Antibody binding at a helical surface of a MerR family regulator

This site posed a mixed chemical problem: methionine and leucine side chains lay among charged groups on helices and adjoining loops, so a binder had to cover greasy surface while giving polar atoms partners. The target was a MerR family transcriptional regulator from Bacteroidota, possibly a single domain, and the binder was an antibody Fv. All structures and outcomes here were computational predictions, untested by experiment.

Target sequence: MSNNFVHSSNKTTPSVPYKEVNEDHLKVYYPIGEVAEMLGVNVSLIRYWENEFDALKPVRNKKGNRFFTRNDLEYLRRIHQLVKVQGYTLDGAKKFLEESEQEWKRKQQLVQRLENIRAELQNLKRSLQL

Starting Fv: VH: EVQLVESGGDLVKPGGSLKLSCAASRFTYLFAYESWVRQTPDKRLEWVATIEVFLGDTYYPDSVKGRFTISRDNAKNTLYLQMSSLRSEDTAMYYCARTDLNFKEYWGQGTSVTVSS VL: DVVMTQTPLSLPVSLGDQASISCRSSQSLLLGGGNYALHWYLQKPGQSPKVLMYKASNRASGVSDRFSGSGSGTDFTLKISRVEAEDLGVYFCSQNLQGRRTFGAGTKLELK

Co-folded model of the target and the binder:
């Protein structure tokens, strides 16, 4: 489908809060079988991705069963988009996700630096007018 | 079988407003994209709005941006298109469509919108 | 936006013929992983469009292997190896690069 599968500016923010909890029918945790059904892949592939992607760390119950948060689901969607839709190899997808996180961090640092410079220039302008 | 049924198409004067609905026959999964696509009288297809159901992000082409709003009521499993500042070139058959992550896609039968003075 | 140009706009055929439809984009549709953001739809008379091919060469579920898609970059082709009556209708190509979607003008496959 259109623009949602080919987002070159797909921003991942690992801690981005889920939208308001009044978005009905949303669970806090999803078992691996439901996740597999939602992604249209086998459970074994999800287990494989968990082993290959360090950022994918679903919680486990006492029996060892996996439960995925909404952030885990978004990360899995990104893996699916890269590998199944765009055609990346697994190693290529790992590199892309690592670089995207580094690029986002670098961008945030630049924005903060520009804001600091702007604030310093405003302070200087004020002091010269006194 | 998932069925999508559009409603709300009507004859409207230029500058008017109209709200389209698209009801799904059964529950749809979170990982989906839901869209409005219109077919103009010359039979061309034009995409007009998309919502990513999971995150709620919305997208529009420039031709309708600021005039159309896509939204979803998750409890009713219903997709909406709020149209305002309608123009004669908005005259079309409006389809809703739902696409999963693996390109399985469902389309409704369409609802007709005519913008005429 | 990416302009999609289809040729021909009308394609008269006899049943059993091979048919070929061309789609050209104003920009490359290559995705970062090597797939293409190019899709084909078939709209039969009185029906809504249905996905026929996705990512240039993949058949949607239930689509006959008489359909094949090929191409790269900006030039794409849909082929039907042996036209049957159920194949008649209007074929659209579509791109979804950069989250913005556009369609070709359509190719009407019709009997001579």
């Amino acid at each position: 489908m259109s623009n949602n599968f080919v987002h070159s500016s797909n921003k991942t923010t690992p801690s981005v809060p889920y939208k308001e909890v009044n978005e009905d029918h949303l669970k806090v945790y999803y078992p691996i079988g439901e996740v597999a059904e939602m992604l249209g892949v086998n459970v074994s592939l999800i287990r494989y991705w968990e082993n290959e992607f360090d950022a994918l760390k679903p919680v486990r119950n006492k029996k060892g069963n996996r439960f995925f948060t909404r952030n885990d689901l978004e990360y899995l969607r990104r893996i699916h988009q890269l590998v199944k839709v765009q055609g990346y190899t697994l190693d290529g997808a790992k590199k892309f996700l690592e670089e995207s996180e580094q690029e986002w961090k670098r961008k945030q640092q630049l924005v903060q630096r520009l804001e600091n410079i702007r604030a310093e220039l405003q302070n200087l302008k004020r002091s010269l007018q006194l | 079988e998932v069925q999508l049924v559009e409603s709300g198409g009507d004859l409207v004067k230029p500058g008017g407003s109209l709200k389209l609905s698209c009801a799904a026959s059964r529950f749809t999964y979170l990982f989906a994209y839901e869209s409005w696509v219109r077919q103009t009288p010359d039979k061309r297809l034009e995409w007009v709005a998309t919502i990513e159901v999971f995150l709620g992000d919305t997208y529009y082409p420039d031709s309708v941006k600021g005039r159309f709003t896509i939204s979803r009521d998750n409890a009713k499993n219903t997709l909406y298109l709020q149209m305002s500042s309608l123009r004669s070139e908005d005259t079309a058959m409006y389809y809703c469509a739902r696409t999963d992550l693996n390109f399985k896609e469902y389309w409704g039968q369409g609802t007709s919108v005519t913008v005429s003075s | 936006d990416v302009v999609m140009t289809q040729t021909p706009l009308s394609l008269p055929v006899s049943l059993g013929d091979q048919a070929s439809i061309s789609c050209r984009s104003s920009q490359s549709l290559l995705l970062g992983g090597g797939n293409y953001a190019l899709h084909w739809y078939l709209q039969k008379p009185g029906q809504s469009p249905k996905v026929l091919m996705y990512k240039a060469s993949n058949r949607a579920s239930g689509v006959s292997d008489r359909f094949s898609g090929s191409g790269s970059g900006t030039d794409f082709t849909l082929k039907i190896s042996r036209v049957e009556a159920e194949d008649l209708g209007v074929y659209f190509c579509s791109q979804n690069l950069q989250g913005r979607r556009t369609f070709g003008a359509g190719t009407k496959l019709e009997l001579k």

H: and L: mark the heavy and light chains, each numbered sequentially rather than by an antibody scheme; target residues have no prefix. Each candidate was made from, and compared with, the best design so far, called the template.

The first candidate combined L:G32L, at a glycine grazing Q86 and Y88, with L:N96Q, at an asparagine resting on M1. The pair was predicted to destabilize the complex greatly. No reliable pose emerged, and either enlargement could have been responsible.

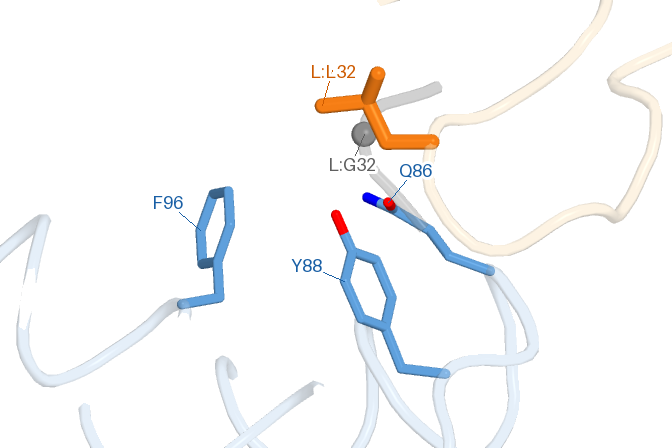
L:G32L near Q86, Y88 and F96, with the old side chain gray, the new one orange and target residues blue. Throughout, dashed lines are the polar contacts of just the one model drawn; a bond that most other predictions lack is treated as absent in the text.

H:F31V shrank a ring that covered M38, L39, L73 and R77. With it came H:N102Y and L:N35H, at hydrogen-bonding partners of L39 and H80 and of V85 and Q86, respectively, and L:G99Y, barely reaching S2 and N3. Predicted affinity decreased sharply. The binding mode became uncertain, perhaps because packing and polar anchors were disturbed together.

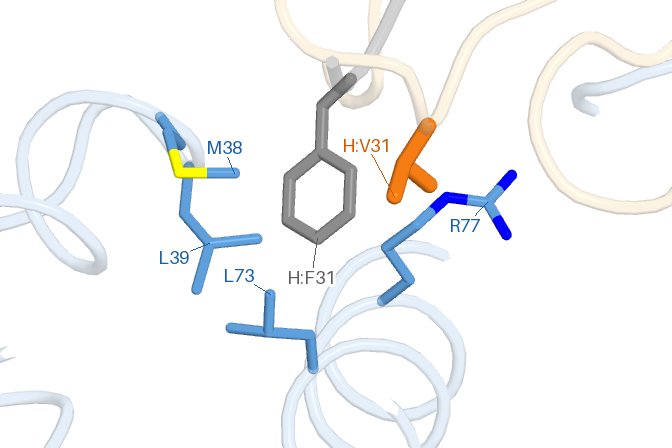
H:F31V on the earlier pose, near M38, L39, L73 and R77.

H:F54K replaced a ring lying on R70, L73 and E74, and H:Y59N one contacting N3 and H7; H:S35Y and L:G99S changed residues with little or no contact. The result was a large predicted loss. No dependable pose was found, though lysine plausibly fitted poorly near R70 and R77.

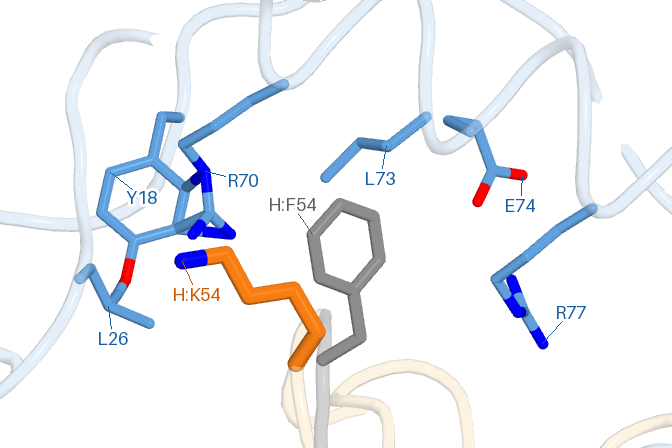
H:F54K on the earlier pose, near R70, L73, E74 and R77.

L:G33L altered only a CDR-L1 glycine whose backbone hydrogen-bonded to that of Q86. It was predicted to weaken binding severely. The complex could not be placed with confidence, suggesting that this close approach needed glycine's small size or backbone freedom.

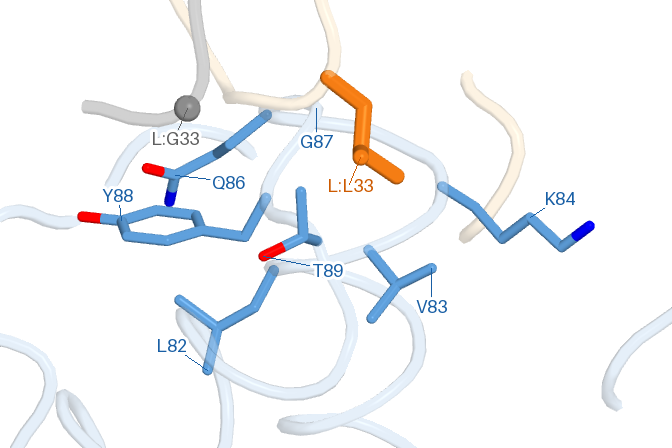
L:G33L on the earlier pose, near Q86, G87 and Y88.

L:R101Y, also tested alone, replaced an arginine that only brushed M1. This was predicted to be very harmful. The pose was left unresolved, which so faint a contact did not explain.

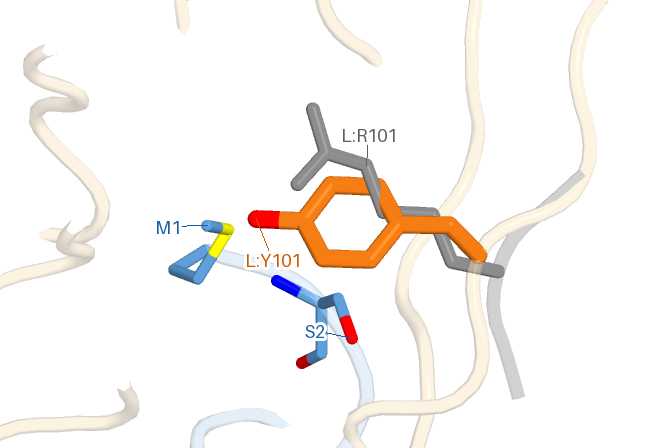
L:R101Y on the earlier pose, near M1 and S2.

H:Y29L removed a tyrosine that hydrogen-bonded to E37 and lay against M38, while H:F54A removed the ring on L73. L:G32A and L:G34L changed glycines that respectively skimmed Q86 and bonded to its backbone. Predicted affinity fell steeply. With no trustworthy pose, lost packing and a crowded CDR-L1 both remained possible causes.

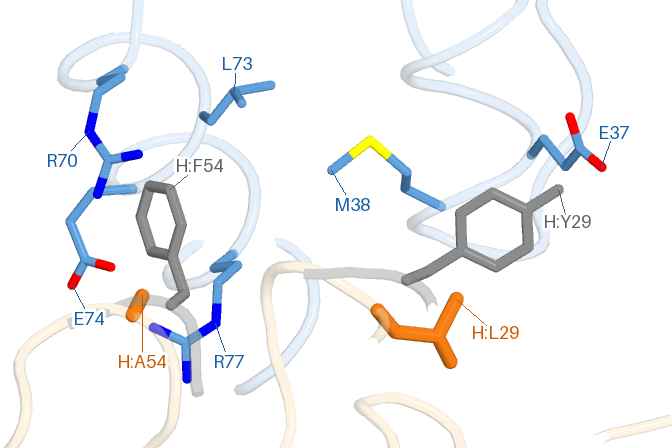
H:F54A and H:Y29L on the earlier pose, near E37, M38, R70 and L73.

H:F54M put a flexible chain at the R70, L73 and E74 contact, alongside L:G34N at the Q86 backbone bond and the peripheral L:L97I and L:G99F. The set was predicted to be strongly destabilizing. Its pose was unreliable; methionine could plausibly pack here, so the loss may have come from another edit, such as L:G34N.

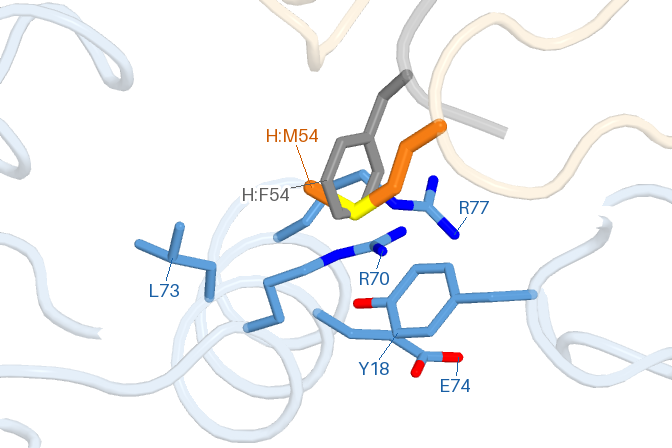
H:F54M near R70, L73, E74 and R77.

H:L55G and H:F103Y changed residues resting on E74 and V85, respectively, and came with H:G56F and L:G99S, at glycines making little or no contact. A major predicted loss followed. No firm pose remained; moving bulk from one position to the next may have distorted CDR-H2.

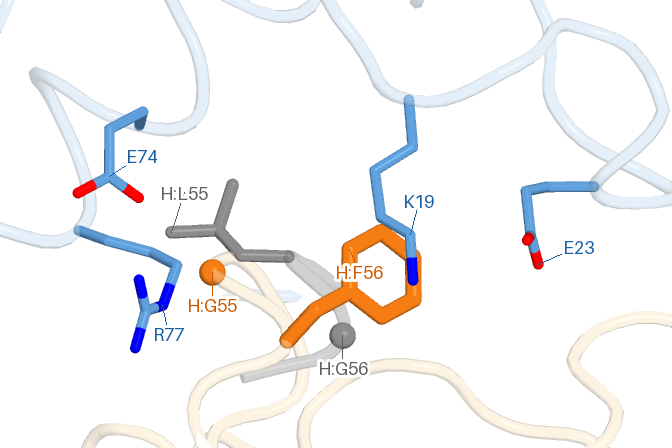
H:L55G and H:G56F on the earlier pose, near E74 and R77.

H:F54A, at the L73 contact, returned with H:L101P, at a leucine against H80, L:G33R, at the Q86 backbone bond, and L:G99V, near S2 and N3. Binding was predicted to weaken greatly. The pose was again uncertain, and given L:G33L, losing that glycine may have been enough.

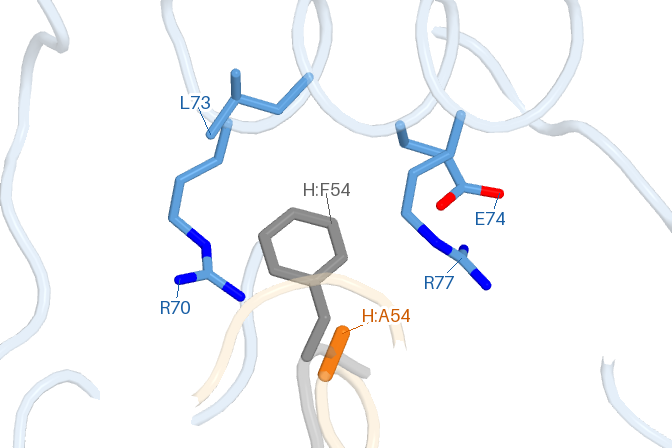
H:F54A on the earlier pose, near R70, L73, E74 and R77.

H:E52D shortened the acid paired with R77, and H:F54L replaced the ring that covered R70, L73 and E74 and hydrogen-bonded to R70 through its backbone. Predicted affinity increased, and this became the template. In a shifted pose, H:D52 kept the salt bridge, while H:L54 lost the backbone bond but added packing on R77. H:F27 reached E37, H:N74 reached L26 and H:A75 reached H25, although H:Y29 left E37 and H:N102 lost its bond to L39. The smaller pair probably let CDR-H2 settle better around R77, but their contributions were not separable.

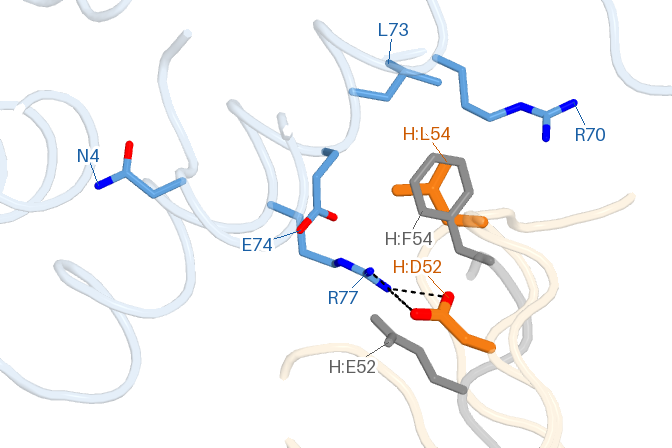
H:F54L and H:E52D near R70, L73, E74 and R77.

H:D52E and H:L54F restored the original residues facing R77, together with H:L55N, at the leucine on E74, and L:A37N, away from the target. The combination was predicted to be highly harmful. It gave no credible pose, possibly because it undid the fit around R77.

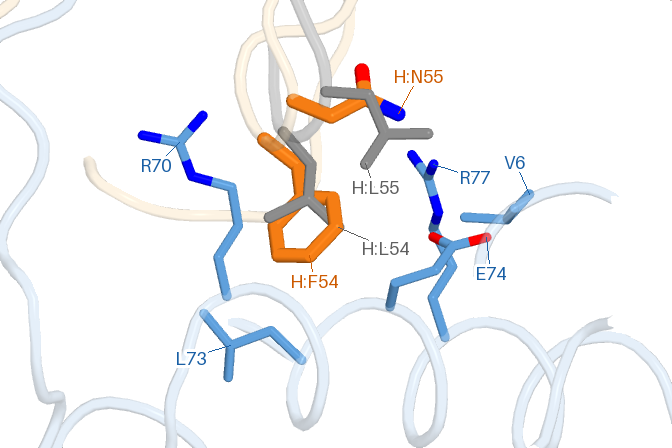
H:L54F and H:L55N on the earlier pose, near L73, E74 and R77.

H:Y33K replaced a tyrosine now just grazing R77, and L:G32T a glycine skimming V85 and Q86. Predicted affinity dropped markedly. H:K33 found no steady partner. L:T32 packed on Y88 and F96 and made a backbone bond to Q86, but the pose moved, breaking the L:G33 bond to Q86 and the H:F27 contact with E37. The new contacts apparently did not offset these losses, and lysine near R77 may have added repulsion.

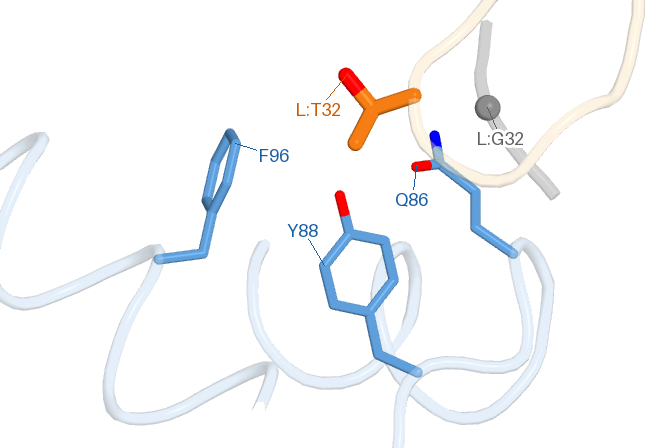
L:G32T near Q86, Y88 and F96, with the old binder laid onto the new pose.

H:L55N was then tried alone, at the leucine lying on E74. It was predicted to strengthen binding and was carried forward. Asparagine kept the packing and added a hydrogen bond to E74, although a shift cost the contacts of H:F27 with E37 and H:L101 with Q81. An amide likely suited the carboxylate better than a hydrocarbon did, a benefit hidden in the earlier combination.

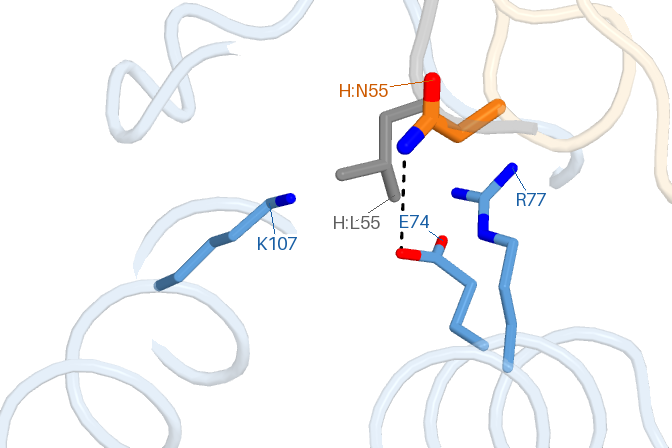
H:L55N near E74 and R77, with the old binder laid onto the new pose.

H:T99P and L:N96G changed residues that now rested on F5, the asparagine also bonding to the N4 and F5 backbone; L:L97I and L:R101I changed residues without steady contacts. The outcome was a heavy predicted loss. H:P99 met M1 and S2, L:I101 met F5, and L:G96 only brushed V6. As the pose shifted, H:N55 lost its packing on E74, and H:N74 left D24 and L26. New contacts with the N-terminal tail seemed a poor exchange for these.

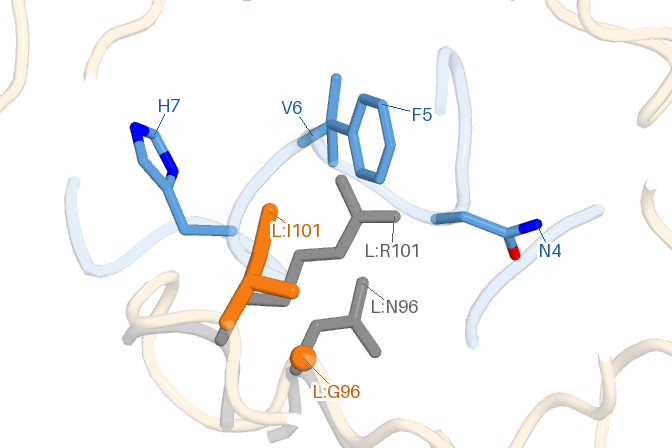
L:N96G and L:R101I near N4, F5, V6 and H7.

H:F31L trimmed the ring covering M38, L39, L73 and R77, while H:L54Y enlarged the leucine on L73, E74 and R77. Together they were predicted to destabilize the complex severely. No convincing pose resulted; tyrosine may have been too bulky there.

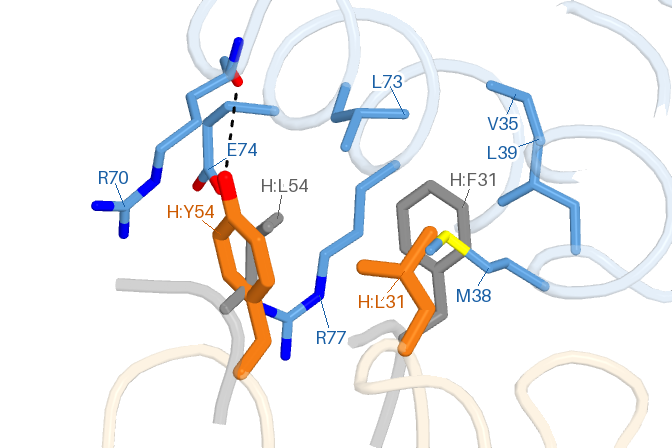
H:F31L and H:L54Y near M38, L39, L73 and R77.

H:F31L, at that same patch, was next joined by H:Y29N, at the tyrosine again touching E37 and M38, H:L101I, at the leucine on R77 and H80, and the noncontacting L:A37N. This set was predicted to be helpful and became the template. H:N29 bonded to the M38 backbone, H:L31 covered just M38 and L39, and H:I101 extended its packing to L39. The pose shifted, bringing H:L54 back against R70. Leucine and isoleucine may have shared the patch well, though no edit was isolated. The result also pointed toward H:L54Y as the previous candidate's problem.

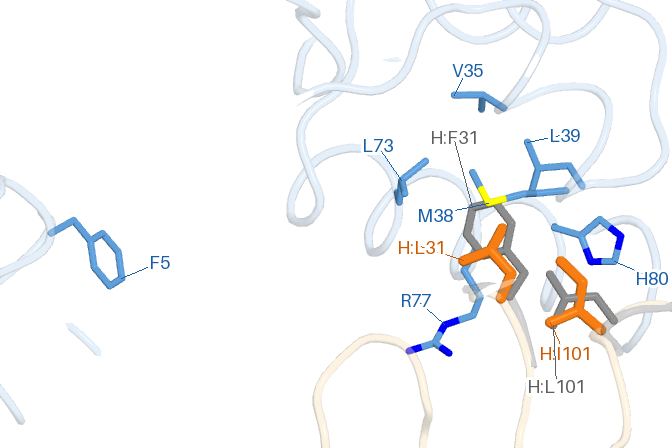
H:L101I and H:F31L near M38, L39, R77 and H80.

H:L31F restored the ring at M38 and L39, H:Y33F changed the tyrosine brushing R77, H:D52Y replaced that arginine's salt-bridge partner, and L:G33S changed the glycine bonded to Q86. Predicted affinity decreased greatly. The pose could not be established, and losing either the acid or the glycine was a plausible cause.

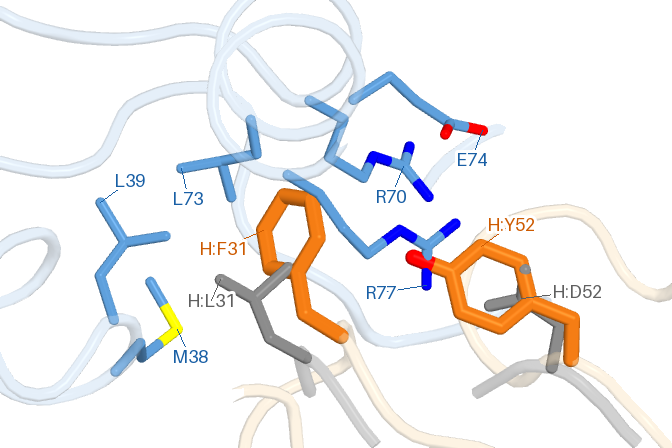
H:L31F and H:D52Y on the earlier pose, near M38, L39 and R77.

The best design therefore carried H:Y29N, H:F31L, H:E52D, H:F54L, H:L55N, H:L101I and L:A37N. It had a confidently modelled interface and a large predicted gain over the start.

Final Fv: VH: EVQLVESGGDLVKPGGSLKLSCAASRFTNLLAYESWVRQTPDKRLEWVATIDVLNGDTYYPDSVKGRFTISRDNAKNTLYLQMSSLRSEDTAMYYCARTDINFKEYWGQGTSVTVSS VL: DVVMTQTPLSLPVSLGDQASISCRSSQSLLLGGGNYNLHWYLQKPGQSPKVLMYKASNRASGVSDRFSGSGSGTDFTLKISRVEAEDLGVYFCSQNLQGRRTFGAGTKLELK

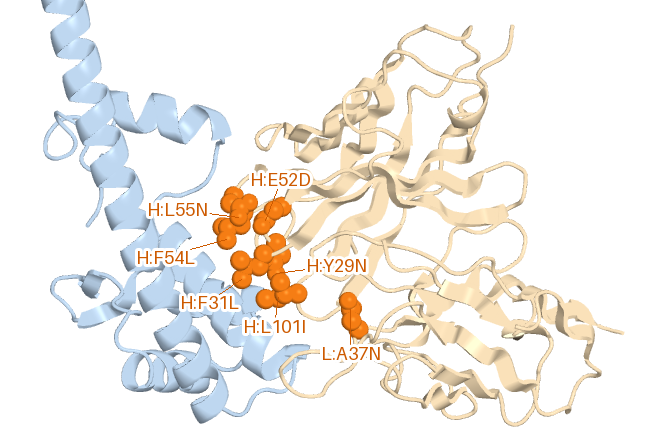
The whole final complex, with the target pale blue, the binder pale orange and side chains that differ from the start shown as orange spheres.

Overall, the predictions favored medium-sized aliphatic side chains on the greasy surface: H:L30, H:L31 and H:I101 around M38 and L39, and H:L54 on L73 and its charged neighbors. They favored short polar partners nearby, with H:D52 for R77, H:N55 for E74, H:N29 for the M38 backbone, and H:N102 for H80 and the L39 backbone. Among these gains, only H:L55N was shown on its own. At the site's other end, H:F103 and L:K55 covered V85, while L:G33, L:G34 and L:N35 held Q86 through backbone bonds.

The predictions argued against replacing the CDR-L1 glycines, most clearly L:G33, and against L:R101Y despite that position's marginal contact. On weaker evidence from combined edits, they also disfavored removing the acid facing R77, putting a ring back at H:L54, and trading helix contacts for contacts with the N-terminal tail.